# Reading a nanobody interface on a DUF86 protein

The target, a DUF86 domain-containing protein or one domain of it: MKPDVVFLKHILDEIDFLLMATSGKTATDILEDGILQRACARSIEIIGEATKNVSFPLRKLNPQIQWKQFAAMRDKLIHQYFGVNWLIVWDVIENHLPGLRIEIGTLVTTLETTVSHHPIIKENSTP

The starting nanobody: QVQLVESGGALVQPGGSLRLSCAASGFISSIYLMRWYRQAPGKEREWVAGMSSYRGRTSYEDSVKGRFTISRDDARNTVYLQMNSLKPEDTAVYYCNVLASGDYWGQGTQVTVSS

Here is the predicted structure of the unmutated complex.
Amino acid sequence: MKPDVVFLKHILDEIDFLLMATSGKTATDILEDGILQRACARSIEIIGEATKNVSFPLRKLNPQIQWKQFAAMRDKLIHQYFGVNWLIVWDVIENHLPGLRIEIGTLVTTLETTVSHHPIIKENSTP
Amino acid sequence: QVQLVESGGALVQPGGSLRLSCAASGFISSIYLMRWYRQAPGKEREWVAGMSSYRGRTSYEDSVKGRFTISRDDARNTVYLQMNSLKPEDTAVYYCNVLASGDYWGQGTQVTVSS
Repeated sequence: MKPDVVFLKHILDEIDFLLMATSGKTATDILEDGILQRACARSIEIIGEATKNVSFPLRKLNPQIQWKQFAAMRDKLIHQYFGVNWLIVWDVIENHLPGLRIEIGTLVTTLETTVSHHPIIKENSTP
Repeated sequence: QVQLVESGGALVQPGGSLRLSCAASGFISSIYLMRWYRQAPGKEREWVAGMSSYRGRTSYEDSVKGRFTISRDDARNTVYLQMNSLKPEDTAVYYCNVLASGDYWGQGTQVTVSS
């Protein structure tokens, strides 16, 4: 079982990629650019899968993050029979991923800071 | 209030080089994307280059690939745009943009490429 921080960092990596790849683009661009479409779909799939793998205890402690919505994002947006609704994909990237980026980034910082602050008491002693 | 300040814009001849700088007047927390945009007279503002904070990945608009390089000096908290092989069509006001908890913009610096 990988630590939660590994999945959180995967989410950050994919959001940062998506926001960069869509810089200077419009909703029309995603409708007409098959390479951009495939990149966006791939990153949304990775975000959804990584979100599903974040442990329940961590999700319970962080209810400000919409875990269920992002875990289900692939299934809502990428339909194997009807294709992908690219305008909704665009809306998610433009209007929802920036908020998630901030929340996951803060959480990673919190987790890494907490682990790094081990008390230095009896470093080489036994009880 | 934190402000972004661009500098380094100048008049240069075609084929010349410039280095633009973008510095924040204070601390900006949770920066995840740094970008350069430009706006030529009578045109809409267009994206030029970007760099992610995580992993430092970079991306460029097609017309500037191989000529422009975005970079970051973490010690000075400064973003740069190195512009080489400048062309008249690069003439524009260049803006720095930082995405964090807010969307921060500078006031722009003028680059003019003219013989």

Numbering runs sequentially along each chain, without antibody conventions. All structures and effects here are computed predictions, and no binding has been measured.

The site is mostly helical. From the binder's CDR1, Y32 rests against target L19 and R101, L33 covers L19 and M20, and R35 hydrogen-bonds to S23, which framework W47 also touches. From CDR2, S52 meets target D16, Y54 meets K9 and D13, and S59 meets M20, while R55 and R57 form salt bridges with D13. Replacements always refer to the binder, and each design is compared with the running best.

## 1. A100S and S101N

What happens when CDR3 becomes more polar?

Prediction: The effect is negative. Both positions only graze target I102, before and after, although the binder moves and its L99 reaches R101 and I102. These contacts leave the loss unexplained.

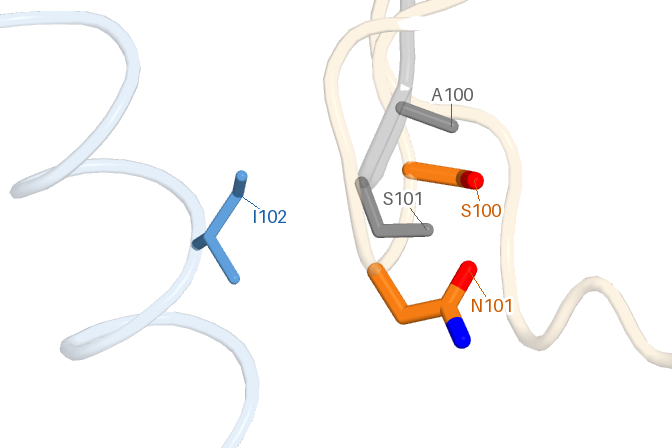
A100S and S101N near I102, with old side chains gray, new ones orange and target residues blue. These views use one predicted model apiece and draw its polar contacts as dashes; only those that persist from model to model count as bonds in the text.

## 2. Y32L, R57M and A100L

How does a hydrophobic replacement in each CDR fare?

Prediction: The net effect is neutral. Binder M57 trades the D13 salt bridge for packing against target D16, F17 and M20. L32 loses target L19, and L100 still just brushes I102. As the binder resettles, its S52 and L99 gain contacts and R35 loses its hydrogen bond, so gains may offset losses.

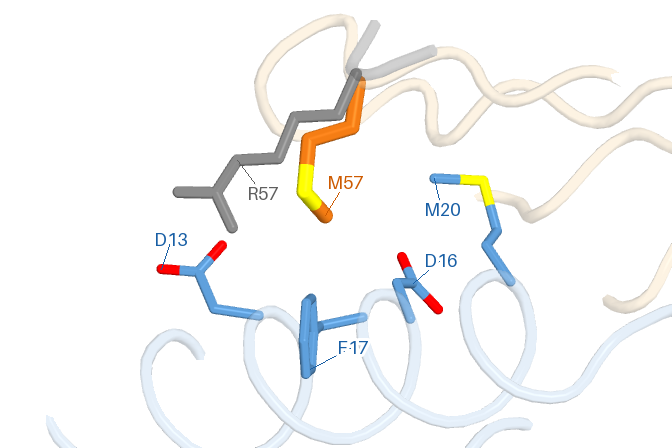
R57M with target D13, D16, F17 and M20.

## 3. G50A

What does an added methyl group do in CDR2?

Prediction: Little changes. Alanine sits against target M20, which glycine hardly reached, but brings no clear benefit.

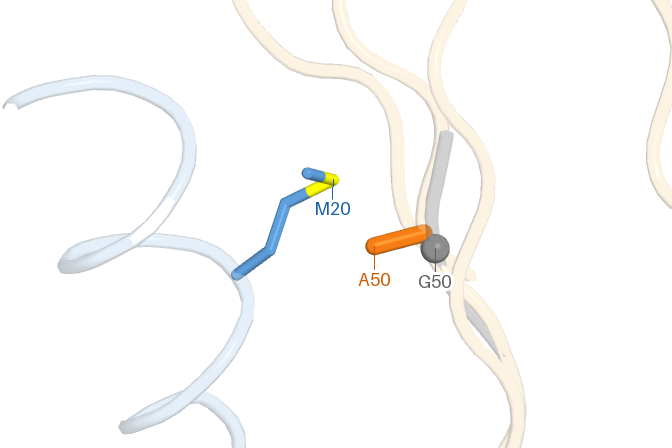
G50A beside target M20.

## 4. Y54F

Does the hydroxyl on this CDR2 ring matter?

Prediction: Removing it has a positive effect. The binder shifts, and the ring keeps target K9 and D13 while adding L12, whose hydrocarbon side chain plausibly suits a less polar partner. Y54F joins the running best.

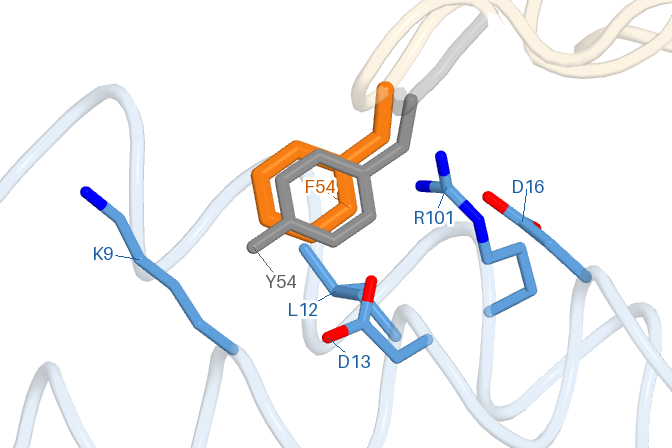
Y54F among target K9, L12, D13 and D16.

## 5. Y32Q, G50L and F54Q

What if both rings become glutamines and position 50 grows?

Prediction: A strongly negative effect follows, with no reliable placement of the binder. Losing ring packing at target L19 and L12, or crowding M20, could each contribute.

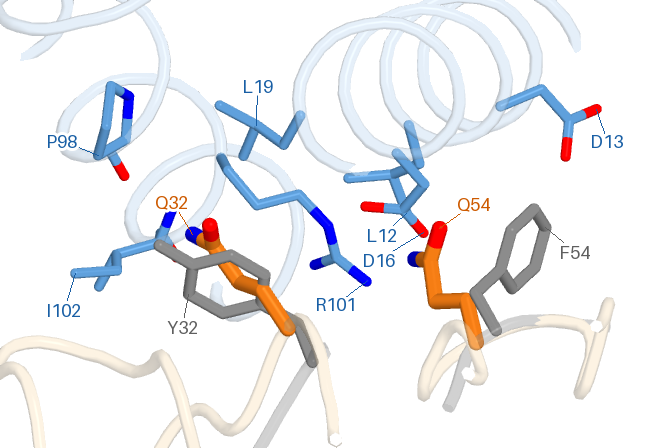
F54Q and Y32Q laid onto the earlier pose, near target L12, L19 and R101.

## 6. R35K, R57Y and S59T

How do these replacements near target S23 and M20 fare?

Prediction: The effect is strongly negative, and the binding position becomes uncertain. Previously, binder R35 hydrogen-bonded to S23, S59 lay against M20, and R57 only skimmed D13 and M20. No single replacement can be blamed.

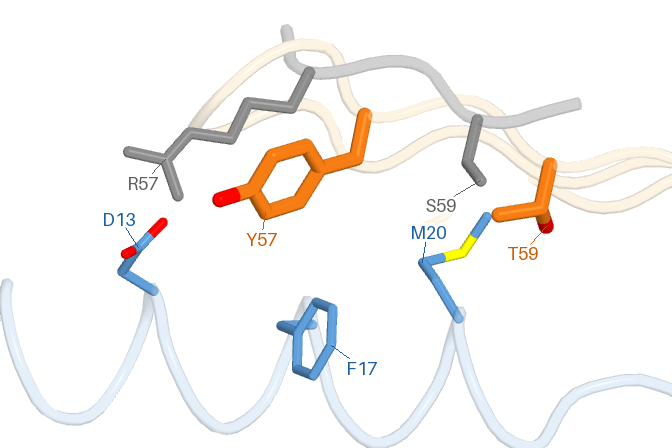
R57Y and S59T with target D13, F17 and M20.

## 7. S52A

What does this CDR2 serine's hydroxyl contribute?

Prediction: Its removal is neutral. Alanine rests against target D16 as serine did, suggesting the hydroxyl is dispensable here.

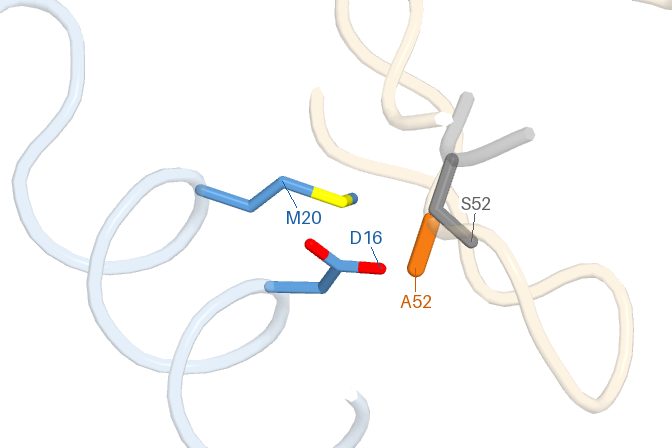
S52A near target D16 and M20.

## 8. Y32M, R35L and F54N

What follows from replacing both rings and a CDR1 arginine?

Prediction: The effect is heavily negative. The binder leaves its site: M32 lands around target F70 and M73, L35 against K76, and N54 at N95 and H96. The original contacts probably help define where it docks, though their roles cannot be separated.

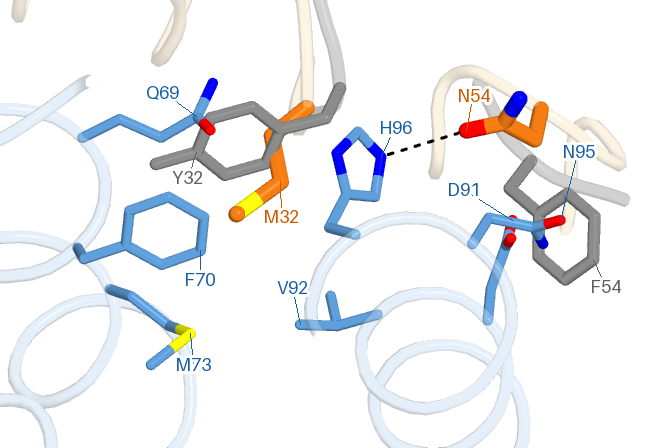
Y32M and F54N near target F70, M73, N95 and H96, with the old binder laid onto the new pose.

## 9. L33V

How does a shorter side chain fare in CDR1?

Prediction: This replacement alone has a large negative effect, leaving no dependable docking position. Leucine spans target L19 and M20, and valine may fall short of them.

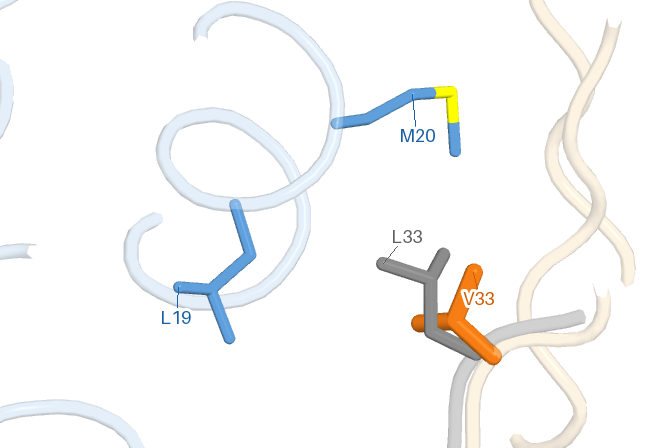
L33V laid onto the earlier pose, beside target L19 and M20.

## 10. Y32F, M51Y and R55H

What about a new ring at each of these positions?

Prediction: The result is sharply negative. Binder F32 trades target L19 for I102, and position 51 remains marginal to M20. H55 offers D13 a hydrogen bond in place of a salt bridge. Histidine is usually uncharged, so lost attraction is a plausible but untested cause.

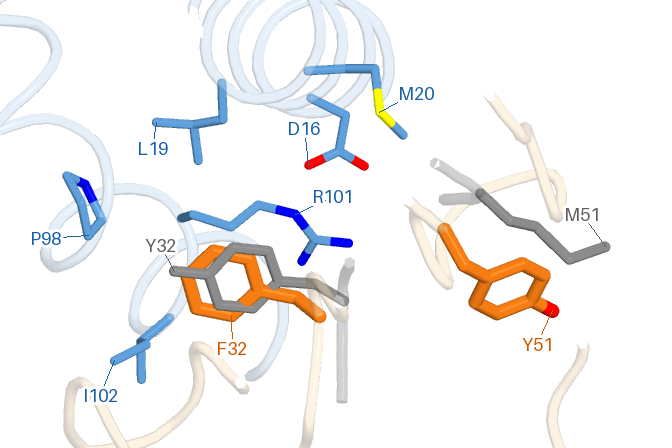
Y32F and M51Y near target L19, M20, R101 and I102.

## 11. R57K

Are arginine and lysine interchangeable at this CDR2 position?

Prediction: The effect is essentially nil. Arginine only skims target D13 and M20 in the running best, so there may be little to lose. Lysine brushes M20, and a shift brings binder Y32 against I102.

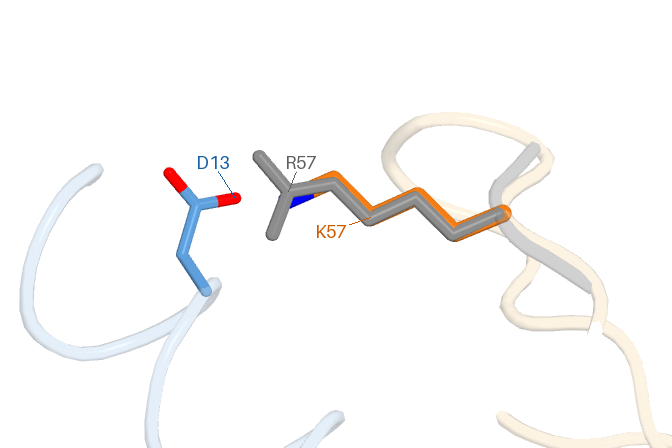
R57K near target D13.

## 12. L33Y

How does a larger side chain fare at position 33?

Prediction: The effect is strongly negative, with no trustworthy pose. Since valine also fares poorly, target L19 and M20 seem to call for leucine's particular size and shape.

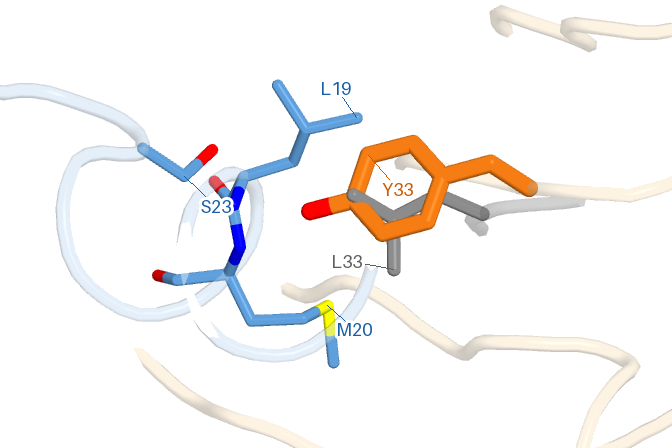
L33Y with target L19, M20 and S23.

## 13. F54K and R57E

What happens when the charges in CDR2 are rearranged?

Prediction: A large negative effect results. Binder K54 forms a salt bridge with target D13 but gives up the ring's packing against K9 and L12. E57 hardly reaches M20 and adds negative charge near an acidic helix. The binder moves, its S52 leaving D16 and W47 reaching G24. The new salt bridge apparently cannot compensate.

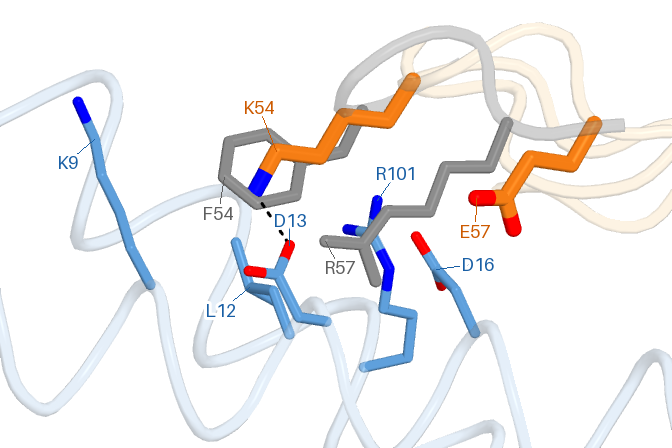
F54K and R57E near target K9, L12, D13 and D16.

## 14. I31H and S53G

What comes of replacing residues with no steady target contact?

Prediction: The effect is positive. In CDR1, H31 hydrogen-bonds to target T109 and makes a backbone hydrogen bond with R101. In CDR2, G53 gains a backbone hydrogen bond with D16, perhaps because glycine lets the loop approach. Binder F54 also reaches V108, and R57 settles against D13. Both replacements enter the running best, their separate contributions unknown.

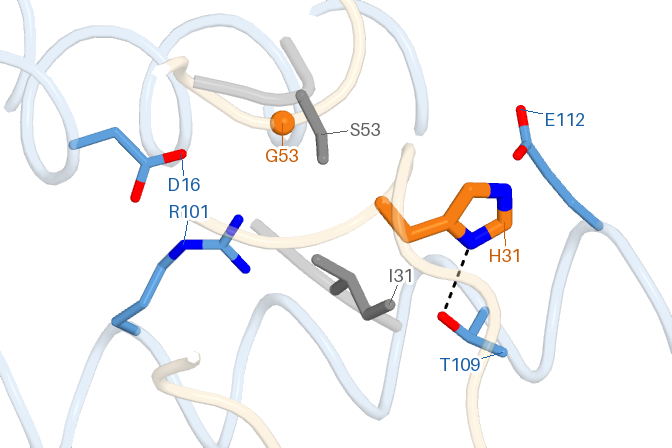
I31H and S53G with target D16, R101, T109 and E112, the old binder laid onto the new pose.

## 15. F54I

How does a branched side chain compare with the ring?

Prediction: On its own, the effect is negative. Isoleucine keeps target K9 and L12 but loses V108, possibly through shorter reach.

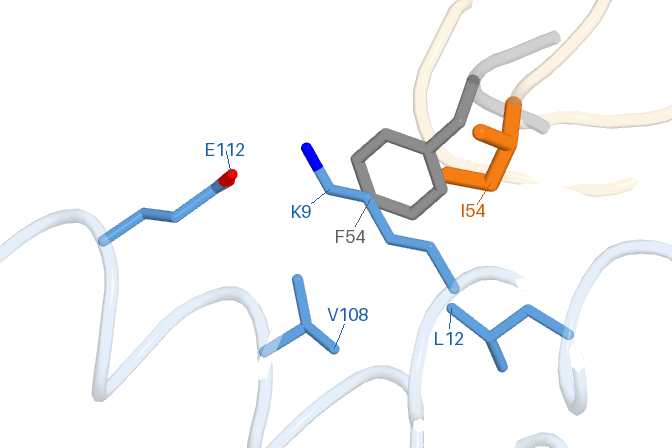
F54I with target K9, L12 and V108.

## 16. F54I and A100G

What if that isoleucine comes with a CDR3 glycine?

Prediction: Together they are neutral. Binder I54 trades target V108 for D13, G100 grazes R101, I102 and T106, and R57 loses its packing and salt bridge with D13. Glycine seems to offset isoleucine's cost, but the contacts do not show how.

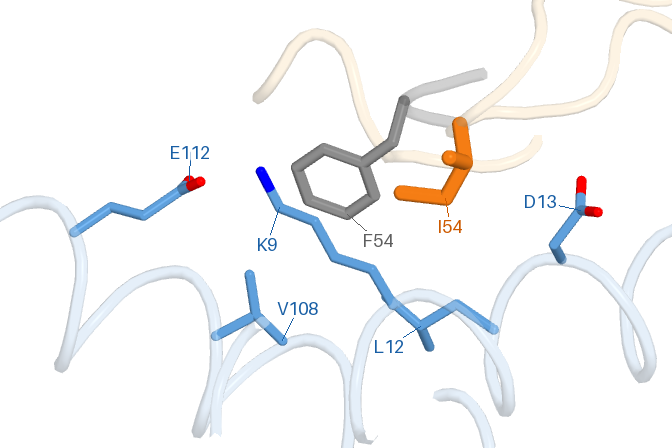
F54I near target K9, L12, D13 and V108.

## 17. M34V, F54I and S101T

And if it comes with replacements in CDR1 and CDR3?

Prediction: The combined effect is positive. Binder I54 again trades target V108 for D13. V34, like the methionine before it, makes no steady contact, and T101 only brushes I102 and T106. R57 loses packing against D13, but CDR1 engages further: F27 and S29 meet target T109, and H31 meets K9. Since F54I alone is negative, its companions probably help, perhaps by adjusting the loops. All three are kept.

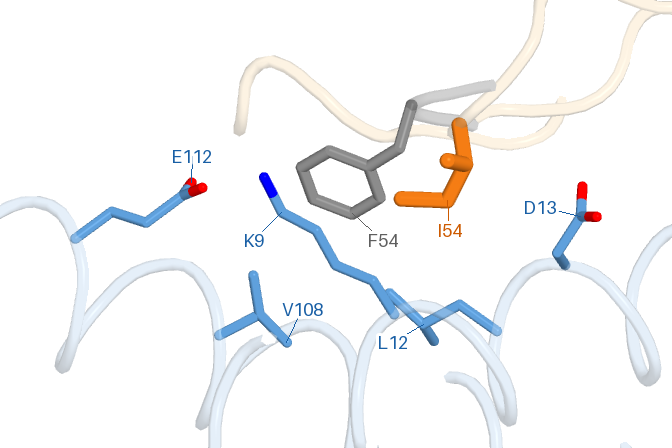
F54I among target K9, L12, D13 and E112.

## What this target wants

The overall best is design 17, carrying I31H, M34V, S53G, Y54I and S101T, with a strongly positive predicted effect over the start and a confidently modelled interface.

Its sequence: QVQLVESGGALVQPGGSLRLSCAASGFISSHYLVRWYRQAPGKEREWVAGMSGIRGRTSYEDSVKGRFTISRDDARNTVYLQMNSLKPEDTAVYYCNVLATGDYWGQGTQVTVSS

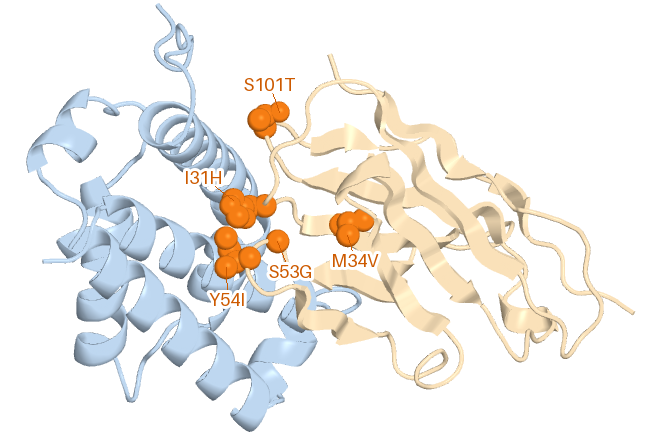
The final complex, target pale blue and binder pale orange, with changed side chains as orange spheres.

The predictions favor leucine at binder position 33, over target L19 and M20, and a hydrophobic side chain at 54, against K9 and L12. Phenylalanine wins the single comparisons there, while isoleucine depends on accompanying replacements.

Around this packing, they favor keeping R55 paired with target D13, and H31 together with G53. In the final model, G53 hydrogen-bonds to target D16, and H31 to R101 and E112. Binder F27 and S29 extend the interface to target T109, W47 meets S23, S59 meets M20, and L99 meets R101 and I102. Binder R57 also pairs with D13, but appears more tolerant of change, and positions 50 and 52 accept alanine.

The predictions argue most clearly against shrinking or enlarging L33. They also disfavor a more polar CDR3 tip and glutamine, asparagine or lysine at 54, though those replacements appear only in combinations.